# Mutating a nanobody against a Providencia HTH protein

The target is an HTH cro/C1-type domain-containing protein from Providencia.

Target sequence: MNDEKKLSNETLGKFIKAARLSLNITSTEMAKKASISESIYSKYEDGTLSIYIDHLVVFANILNIDLKTCFDVYISPEKYNS

Starting nanobody, numbered sequentially along its chain: QVQLVESGGGLVQPGGSLRLSCAASGFISSIIFMGWYRQAPGKQRELVARFFSDDGTNYADSVKGRFTISGDNAKNTVYLQMNSLKPEDTAVYYCNAATTTSRGYADIDNYWGQGTQVTVSS

Co-folded model of the target and the binder:
């Protein structure tokens, strides 16, 4: 369970980071839009903190990503790791 | 490590069409998403269209219904069919891919092509 949760959190965090970088969006901007500290946002990206669903909705909106895709990344992290 | 090769840009009249293509090569373990972004002078780079490994697609509102992204994950290639082009579509178009690599890194990195100019002159 915790190994699977760690991989899921890390994979989703890396996915969000890749997507924001592709749009030239800073971590500061992401944190501001979700009304969280940059420290908390950093933990989301490196997977050391599980993302609250209402924050994930905010991130998906900012990044123009279907929430279904975000769930696929979280649920099936093995498809996104080698 | 990963190289993106773009083609298909050019000069076209309003109402015309162009087809962009982009092939990714190099040490690629998994493609997470590929897509097209554009940047006009003095403006921020914006998403045009993305193609995800789960076959999902995104389009910017300004191109919806006119542009179609398609991909072939087995060939690491993405295409953008651009129809009904407008002067507002004038920009440098960049191919982007988010991938894992076969070098043993467990990270997802973004890769960018050199950009191809699309000019729609009235």
């Amino acid at each position: 369970m915790n190994d699977e949760k760690k991989l899921s959190n890390e994979t989703l965090g890396k996915f969000i980071k890749a997507a924001r970088l592709s749009l030239n969006i800073t971590s500061t901007e992401m944190a501001k839009k979700a009304s969280i500290s940059e420290s908390i946002y950093s933990k989301y990206e490196d997977g050391t903190l599980s993302i609250y669903i209402d924050h994930l909705v905010v991130f998906a909106n900012i990044l123009n990503i279907d929430l279904k895709t975000c769930f696929d990344v979280y649920i099936s992290p093995e498809k996104y790791n080698s | 490590q990963v190289q993106l090769v773009e083609s298909g840009g050019g000069l076209v009249q309003p109402g015309g069409s162009l087809r962009l293509s982009c092939a990714a090569s190099g040490f690629i373990s998994s493609i997470i998403f590929m897509g097209w972004y554009r940047q006009a002078p003095g403006k921020q780079r914006e998403l045009v269209a993305r193609f995800f490994s789960d076959d999902g697609t995104n389009y910017a509102d300004s191109v919806k219904g006119r542009f179609t992204i398609s991909g072939d994950n087995a060939k690491n290639t993405v295409y953008l069919q651009m129809n009904s082009l407008k002067p507002e579509d004038t920009a440098v178009y960049y191919c982007n891919a988010a991938t894992t690599t076969s070098r043993g890194y467990a990270d997802i990195d973004n890769y960018w092509g050199q950009g191809t100019q699309v000019t729609v002159s009235s």

Every structure and binding outcome here is computed, not measured.

## Trial 1

The nanobody's F33, in CDR1, packs against the target's helical residues F15, A18, A19 and S22. Will F33L let the binder engage the target more strongly?

No, far less strongly, the model predicts, and it finds no reliable pose. Leucine is hydrophobic too, but probably cannot cover this patch as a flat ring does.

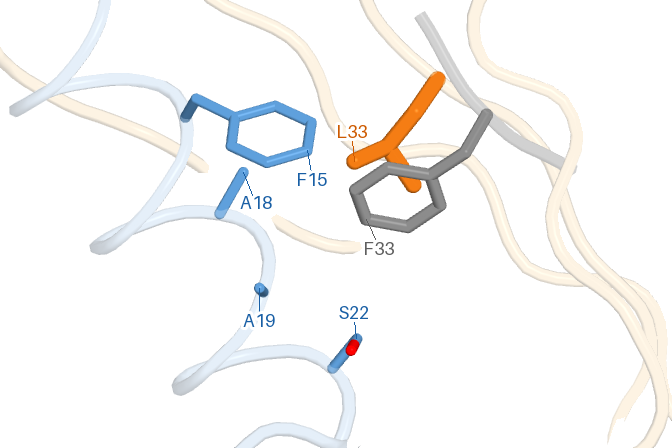
F33L beside target F15, A18, A19 and S22, with the old side chain gray, the new one orange and the target's residues blue. Throughout, dashed lines are the polar contacts of just the one model drawn; the text follows the consensus of the predictions, so the two can differ.

## Trial 2

F33Y adds a hydroxyl to that same ring beside target F15 and A19. Is this variant a gain or a loss for predicted binding?

Seemingly a large loss, with no trustworthy pose. The mostly nonpolar patch may offer the hydroxyl neither room nor a partner.

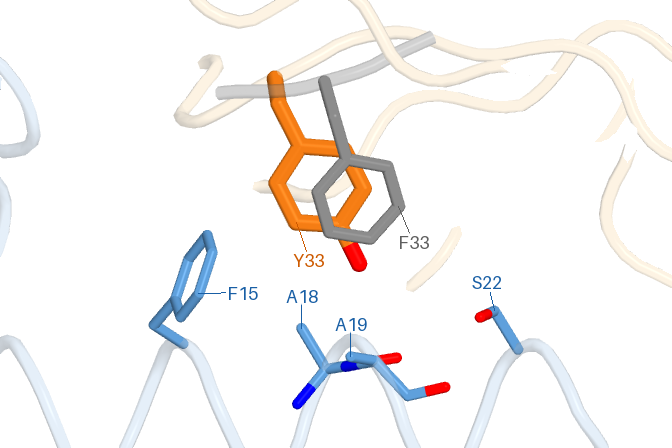
F33Y with target F15, A18, A19 and S22.

## Trial 3

The binder's R50, in CDR2, hydrogen-bonds to the backbone of target L63 and N64, while its D107, in CDR3, grazes target K14. Do R50D and D107Y bring about stronger binding than that of the parent sequence?

No, predicted binding weakens sharply and the placement becomes uncertain. Aspartate cannot donate hydrogen bonds to backbone carbonyls as arginine does, though D107Y may share the blame.

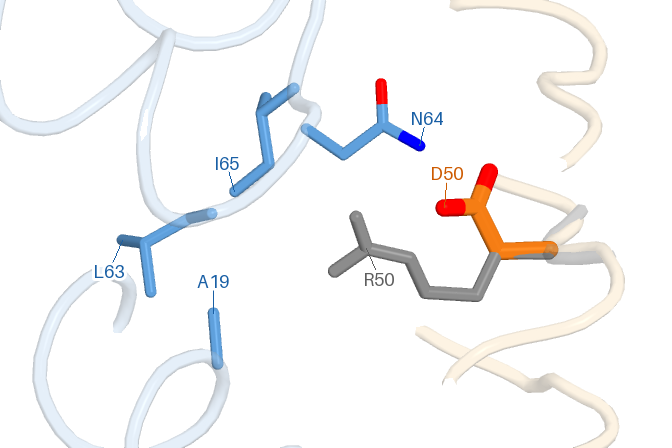
R50D, laid onto the earlier pose, with target A19, L63, N64 and I65.

## Trial 4

The binder's N58 (CDR2) hydrogen-bonds to the backbone of target N64. Its N110 (CDR3) does likewise with target A18 and rests against S22. Would N58D with N110G disrupt binding?

Yes, modelled binding is badly disrupted, leaving no dependable pose. Both mutations remove an amide that can donate hydrogen bonds, so either could be responsible.

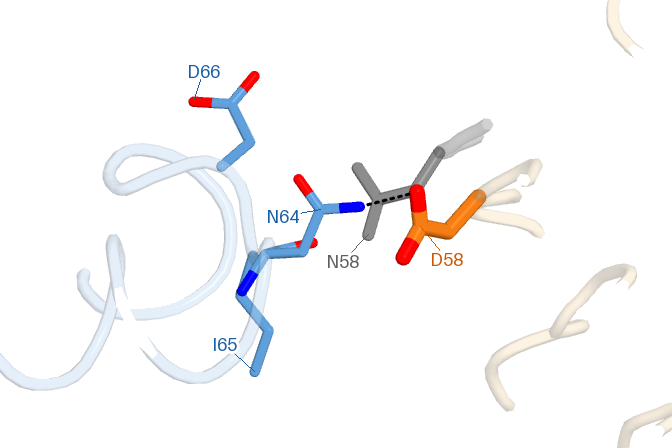
N58D with target N64, I65 and D66.

## Trial 5

The binder's A98, in CDR3, only brushes target A18. Will A98N let the binder engage more strongly?

No, much less strongly in the prediction, which settles on no clear arrangement. So light a contact does not explain this, but a larger, polar side chain may crowd the interface or disturb the loop.

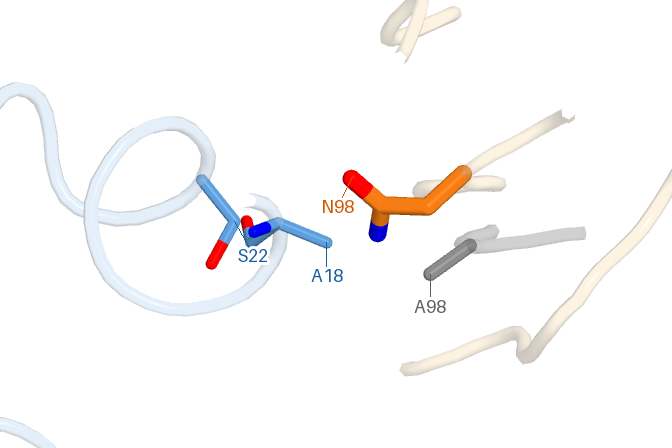
A98N with target A18 and S22.

## Trial 6

The binder's S29, in CDR1, makes glancing contact with S82, the target's last residue. Would you call S29T a gain or a loss?

Seemingly a gain in predicted binding, so S29T joins the parent sequence. T29 now packs against target S82, plausibly helped by its extra methyl group.

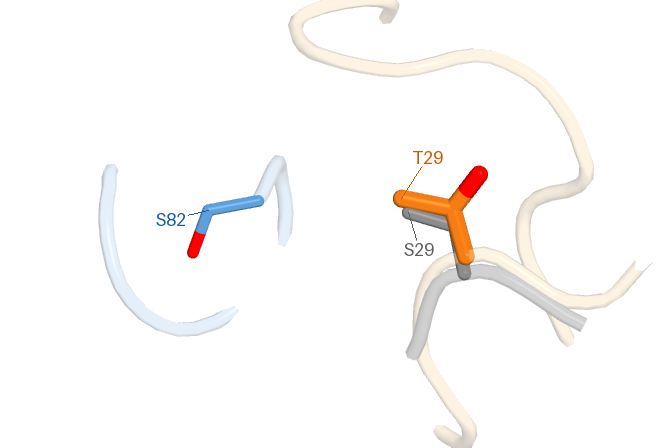
S29T with target S82.

## Trial 7

The binder's S30 (CDR1) skims target K79, Y80 and S82, and its F33 covers the patch around target F15. Its A106 (CDR3) rests against target K14 and forms a backbone hydrogen bond to it. Do S30R, F33E and A106P together bring about stronger binding?

No, computed binding weakens greatly, and no convincing complex emerges. Given the earlier results at position 33, a charge on that nonpolar patch is the leading suspect.

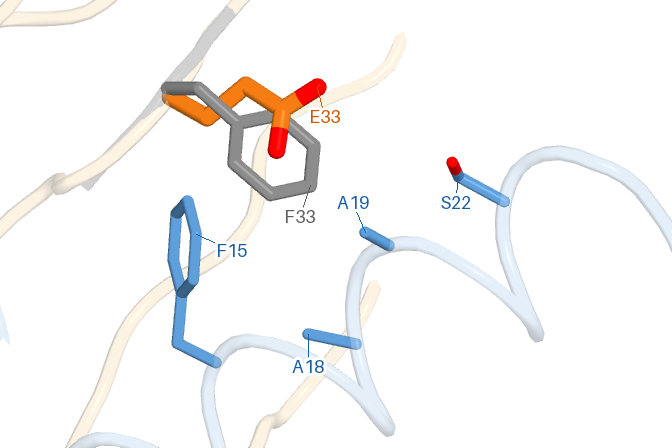
F33E, laid onto the earlier pose, with target F15, A18, A19 and S22.

## Trial 8

S30R and A106P return, again replacing the residues beside target K79 and K14. With them comes G56S, at a CDR2 position with no lasting target contact. Would this trio disrupt binding?

No, it enhances predicted binding, and all three enter the parent sequence. R30 hydrogen-bonds to the backbone of target K79 and lies against K79 and Y80, while S56 hydrogen-bonds to target T69. P106 loses the backbone bond and only grazes target T11, K14 and N81.

Arginine's reach and serine's hydroxyl may outweigh that loss, though neither is tested alone. The result also strengthens the case against F33E in trial 7.

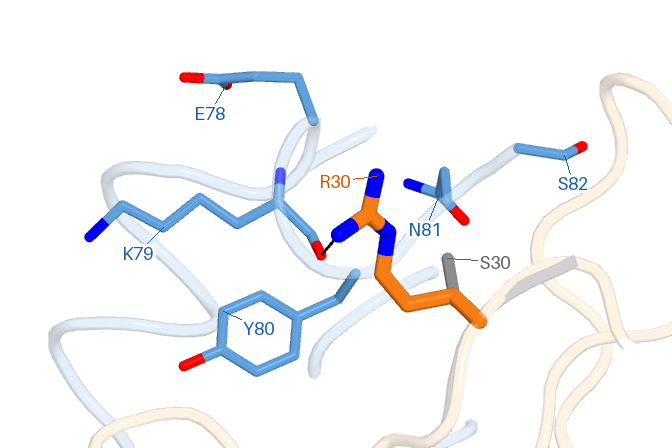
S30R with target E78, K79, Y80, N81 and S82.

## Trial 9

The binder's T29 rests on target S82, and its F52 (CDR2) packs against target F15, I65 and T69. Its R103 (CDR3) has no persistent contact. Will T29Q, F52S and R103S let the binder engage more strongly?

No, far less strongly, according to a model that can no longer place it reliably. Replacing the F52 ring with serine probably leaves a hydrophobic gap, although the other mutations may contribute.

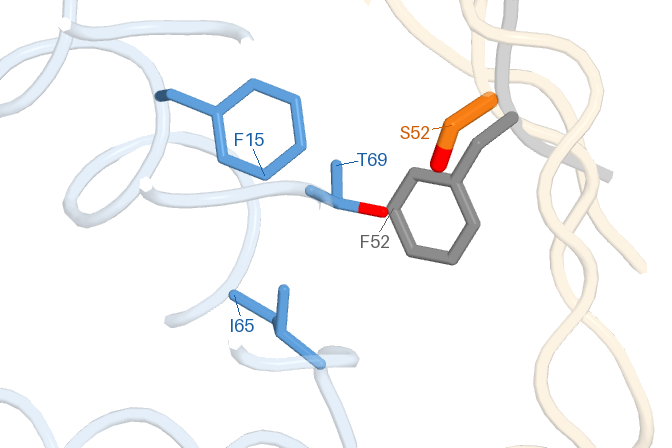
F52S with target F15, I65 and T69.

## Trial 10

The binder's I32 (CDR1) sits against target F15 and Y80, and its S53 (CDR2) lightly touches target Y80. Is the I32P, S53G variant a gain or a loss?

Seemingly a gain in modelled binding, and both mutations are kept. P32 retains both aromatic partners, while G53 brushes target K79 and Y80. Nearby, the binder's R30 now hydrogen-bonds to the backbone of target E78 and packs against N81, and its D54 gains a backbone hydrogen bond to target Y80.

Proline's rigidity and glycine's small size may together seat the loops better against the target's C-terminal end.

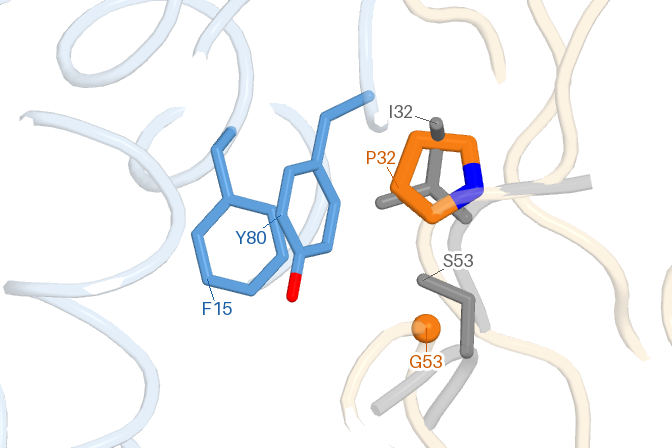
I32P and S53G with target F15 and Y80.

## Trial 11

The binder's T29 now only grazes target S82, while its R50 still bonds to the backbone of target L63 and N64. Do T29L and R50N bring about stronger binding than that of the parent sequence?

No, predicted binding falls steeply, with no credible pose. Asparagine can donate hydrogen bonds but is probably too short to replace arginine. The effect of T29L cannot be separated out.

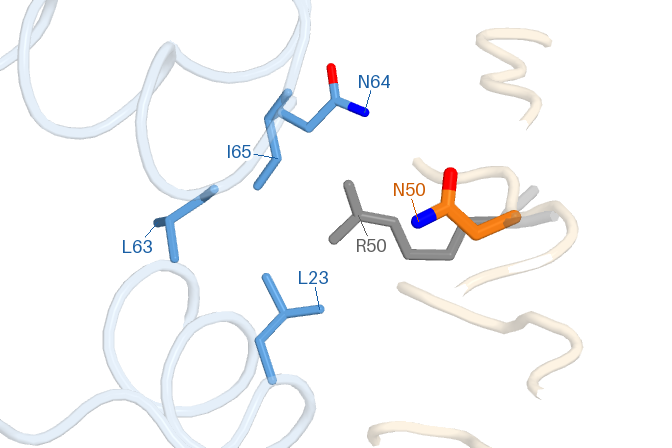
R50N, laid onto the earlier pose, with target L23, L63, N64 and I65.

## Trial 12

The binder's D54 (CDR2) packs against and hydrogen-bonds to target T69, forms a backbone bond to Y80, and sits near the like-charged D72. Its N58 now rests against target N64 and hydrogen-bonds to it. Would D54G with N58K disrupt binding?

Yes, severely in the prediction, and the pose is left unresolved. Any relief of charge repulsion is perhaps outweighed by losing the contact with target T69, or by lysine fitting poorly beside N64.

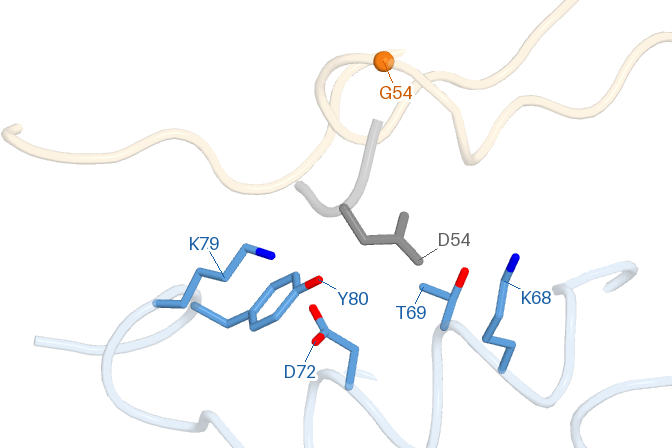
D54G, laid onto the earlier pose, with target K68, T69, D72, K79 and Y80.

## Trial 13

R50I alone replaces the arginine that bonds to the backbone of target L63 and N64. Will it let the binder engage more strongly?

No, far less strongly, with no reliable complex predicted. This isolates position 50, and all three replacements fit the idea that it needs a long hydrogen-bond donor.

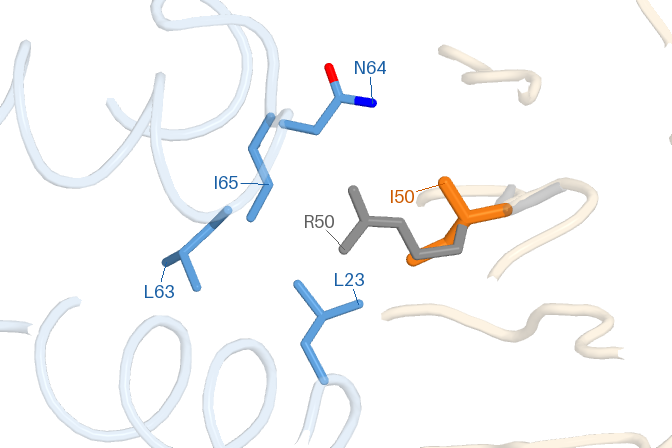
R50I, laid onto the earlier pose, with target L23, L63, N64 and I65.

## Trial 14

The binder's R30 bonds to the backbone of target E78 and lies along K79, Y80 and N81, while its N58 bonds to target N64. Is R30V with N58S a gain or a loss?

Seemingly a heavy loss in computed binding, without a well-defined pose. Both side chains shorten, so either may fall short of its partners.

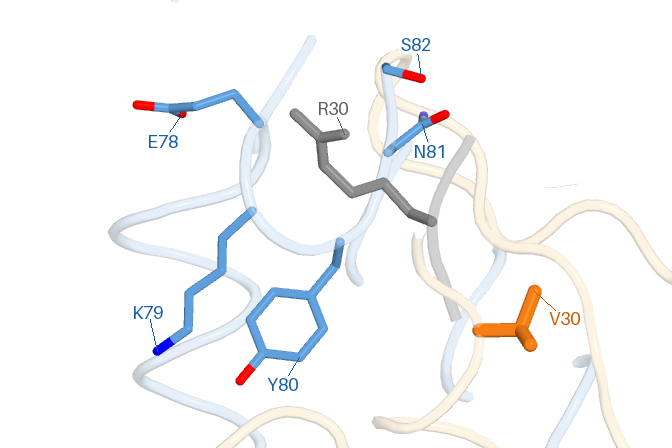
R30V, laid onto the earlier pose, with target E78, K79, Y80, N81 and S82.

## Trial 15

In CDR3, the binder's D107 skims target K14, and its I108 packs against target K14, F15 and A18. Do D107W and I108V bring about stronger binding?

No, predicted binding weakens drastically and the docking is uncertain. Valine may underfill the contact with the helix, or tryptophan may crowd it while removing a charge that complements target K14.

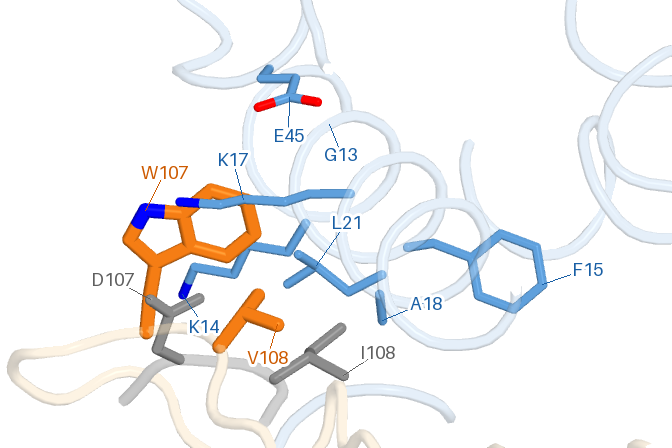
I108V and D107W with nearby target residues, including K14, F15 and A18.

## Trial 16

D54E keeps the binder's negative charge but lengthens the side chain that bonds to target T69 near D72. Would it disrupt binding?

Yes, modelled binding is badly disrupted, and no firm pose is found. The extra carbon may spoil the bond to target T69 or push the charge toward D72.

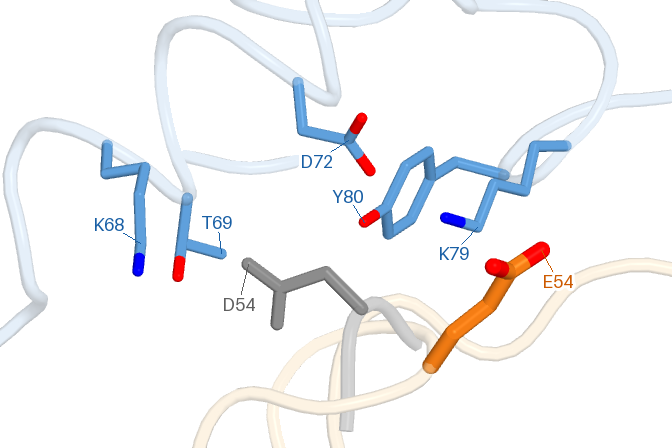
D54E, laid onto the earlier pose, with target K68, T69, D72, K79 and Y80.

## Trial 17

The binder's F33 packs against target F15, A18 and A19. Its N110 bonds to the backbone of target A18 and rests on S22. Will F33I and N110F let the binder engage more strongly?

No, much less strongly, and the model cannot place it with confidence. Losing either the flat ring at 33 or the amide at 110 could account for this.

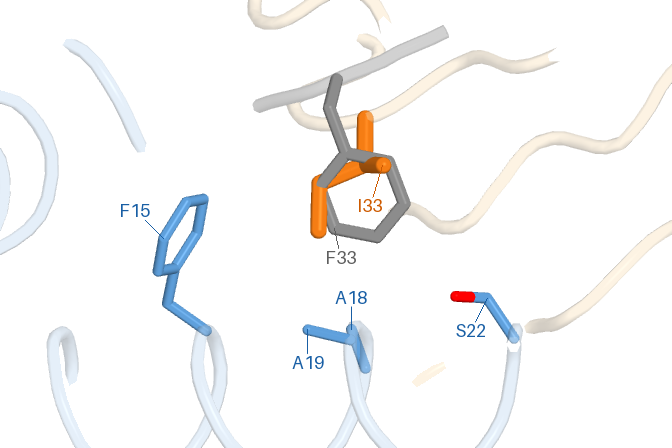
F33I with target F15, A18, A19 and S22.

## What this target wants from a binder

The best design comes from trial 10 and carries S29T, S30R, I32P, S53G, G56S and A106P. It has a confidently modelled interface and is predicted to bind far better than the starting nanobody.

Final sequence: QVQLVESGGGLVQPGGSLRLSCAASGFITRIPFMGWYRQAPGKQRELVARFFGDDSTNYADSVKGRFTISGDNAKNTVYLQMNSLKPEDTAVYYCNAATTTSRGYPDIDNYWGQGTQVTVSS

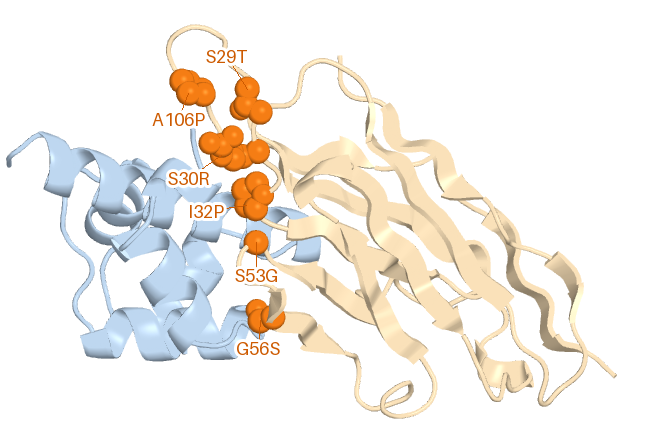
The final complex, with the target pale blue, the binder pale orange and side chains that differ from the start as orange spheres.

The predictions favor close hydrophobic packing around target F15, A18 and A19, supplied by the binder's P32, F33, F52 and I108. Position 33 appears to need phenylalanine itself. The framework residues Y37, L47 and W112, never mutated here, extend the interface over target S22 and L23.

Around that core, they favor polar side chains of the right length. The binder's R50 and R30 reach the target backbone at L63 and N64 and at E78, respectively. Its D54 and S56 bond to target T69, N58 to target N64, and N110 to the backbone of target A18. Evidence is most direct for R50 and D54, each mutated alone.

The predicted gains come from the loops around the core, mainly near the target's C-terminal end and T69, with only threonine at 29 credited individually. The predictions argue against replacing F33 or R50, lengthening D54, or putting asparagine in place of the small A98. Even conservative mutations can be costly here.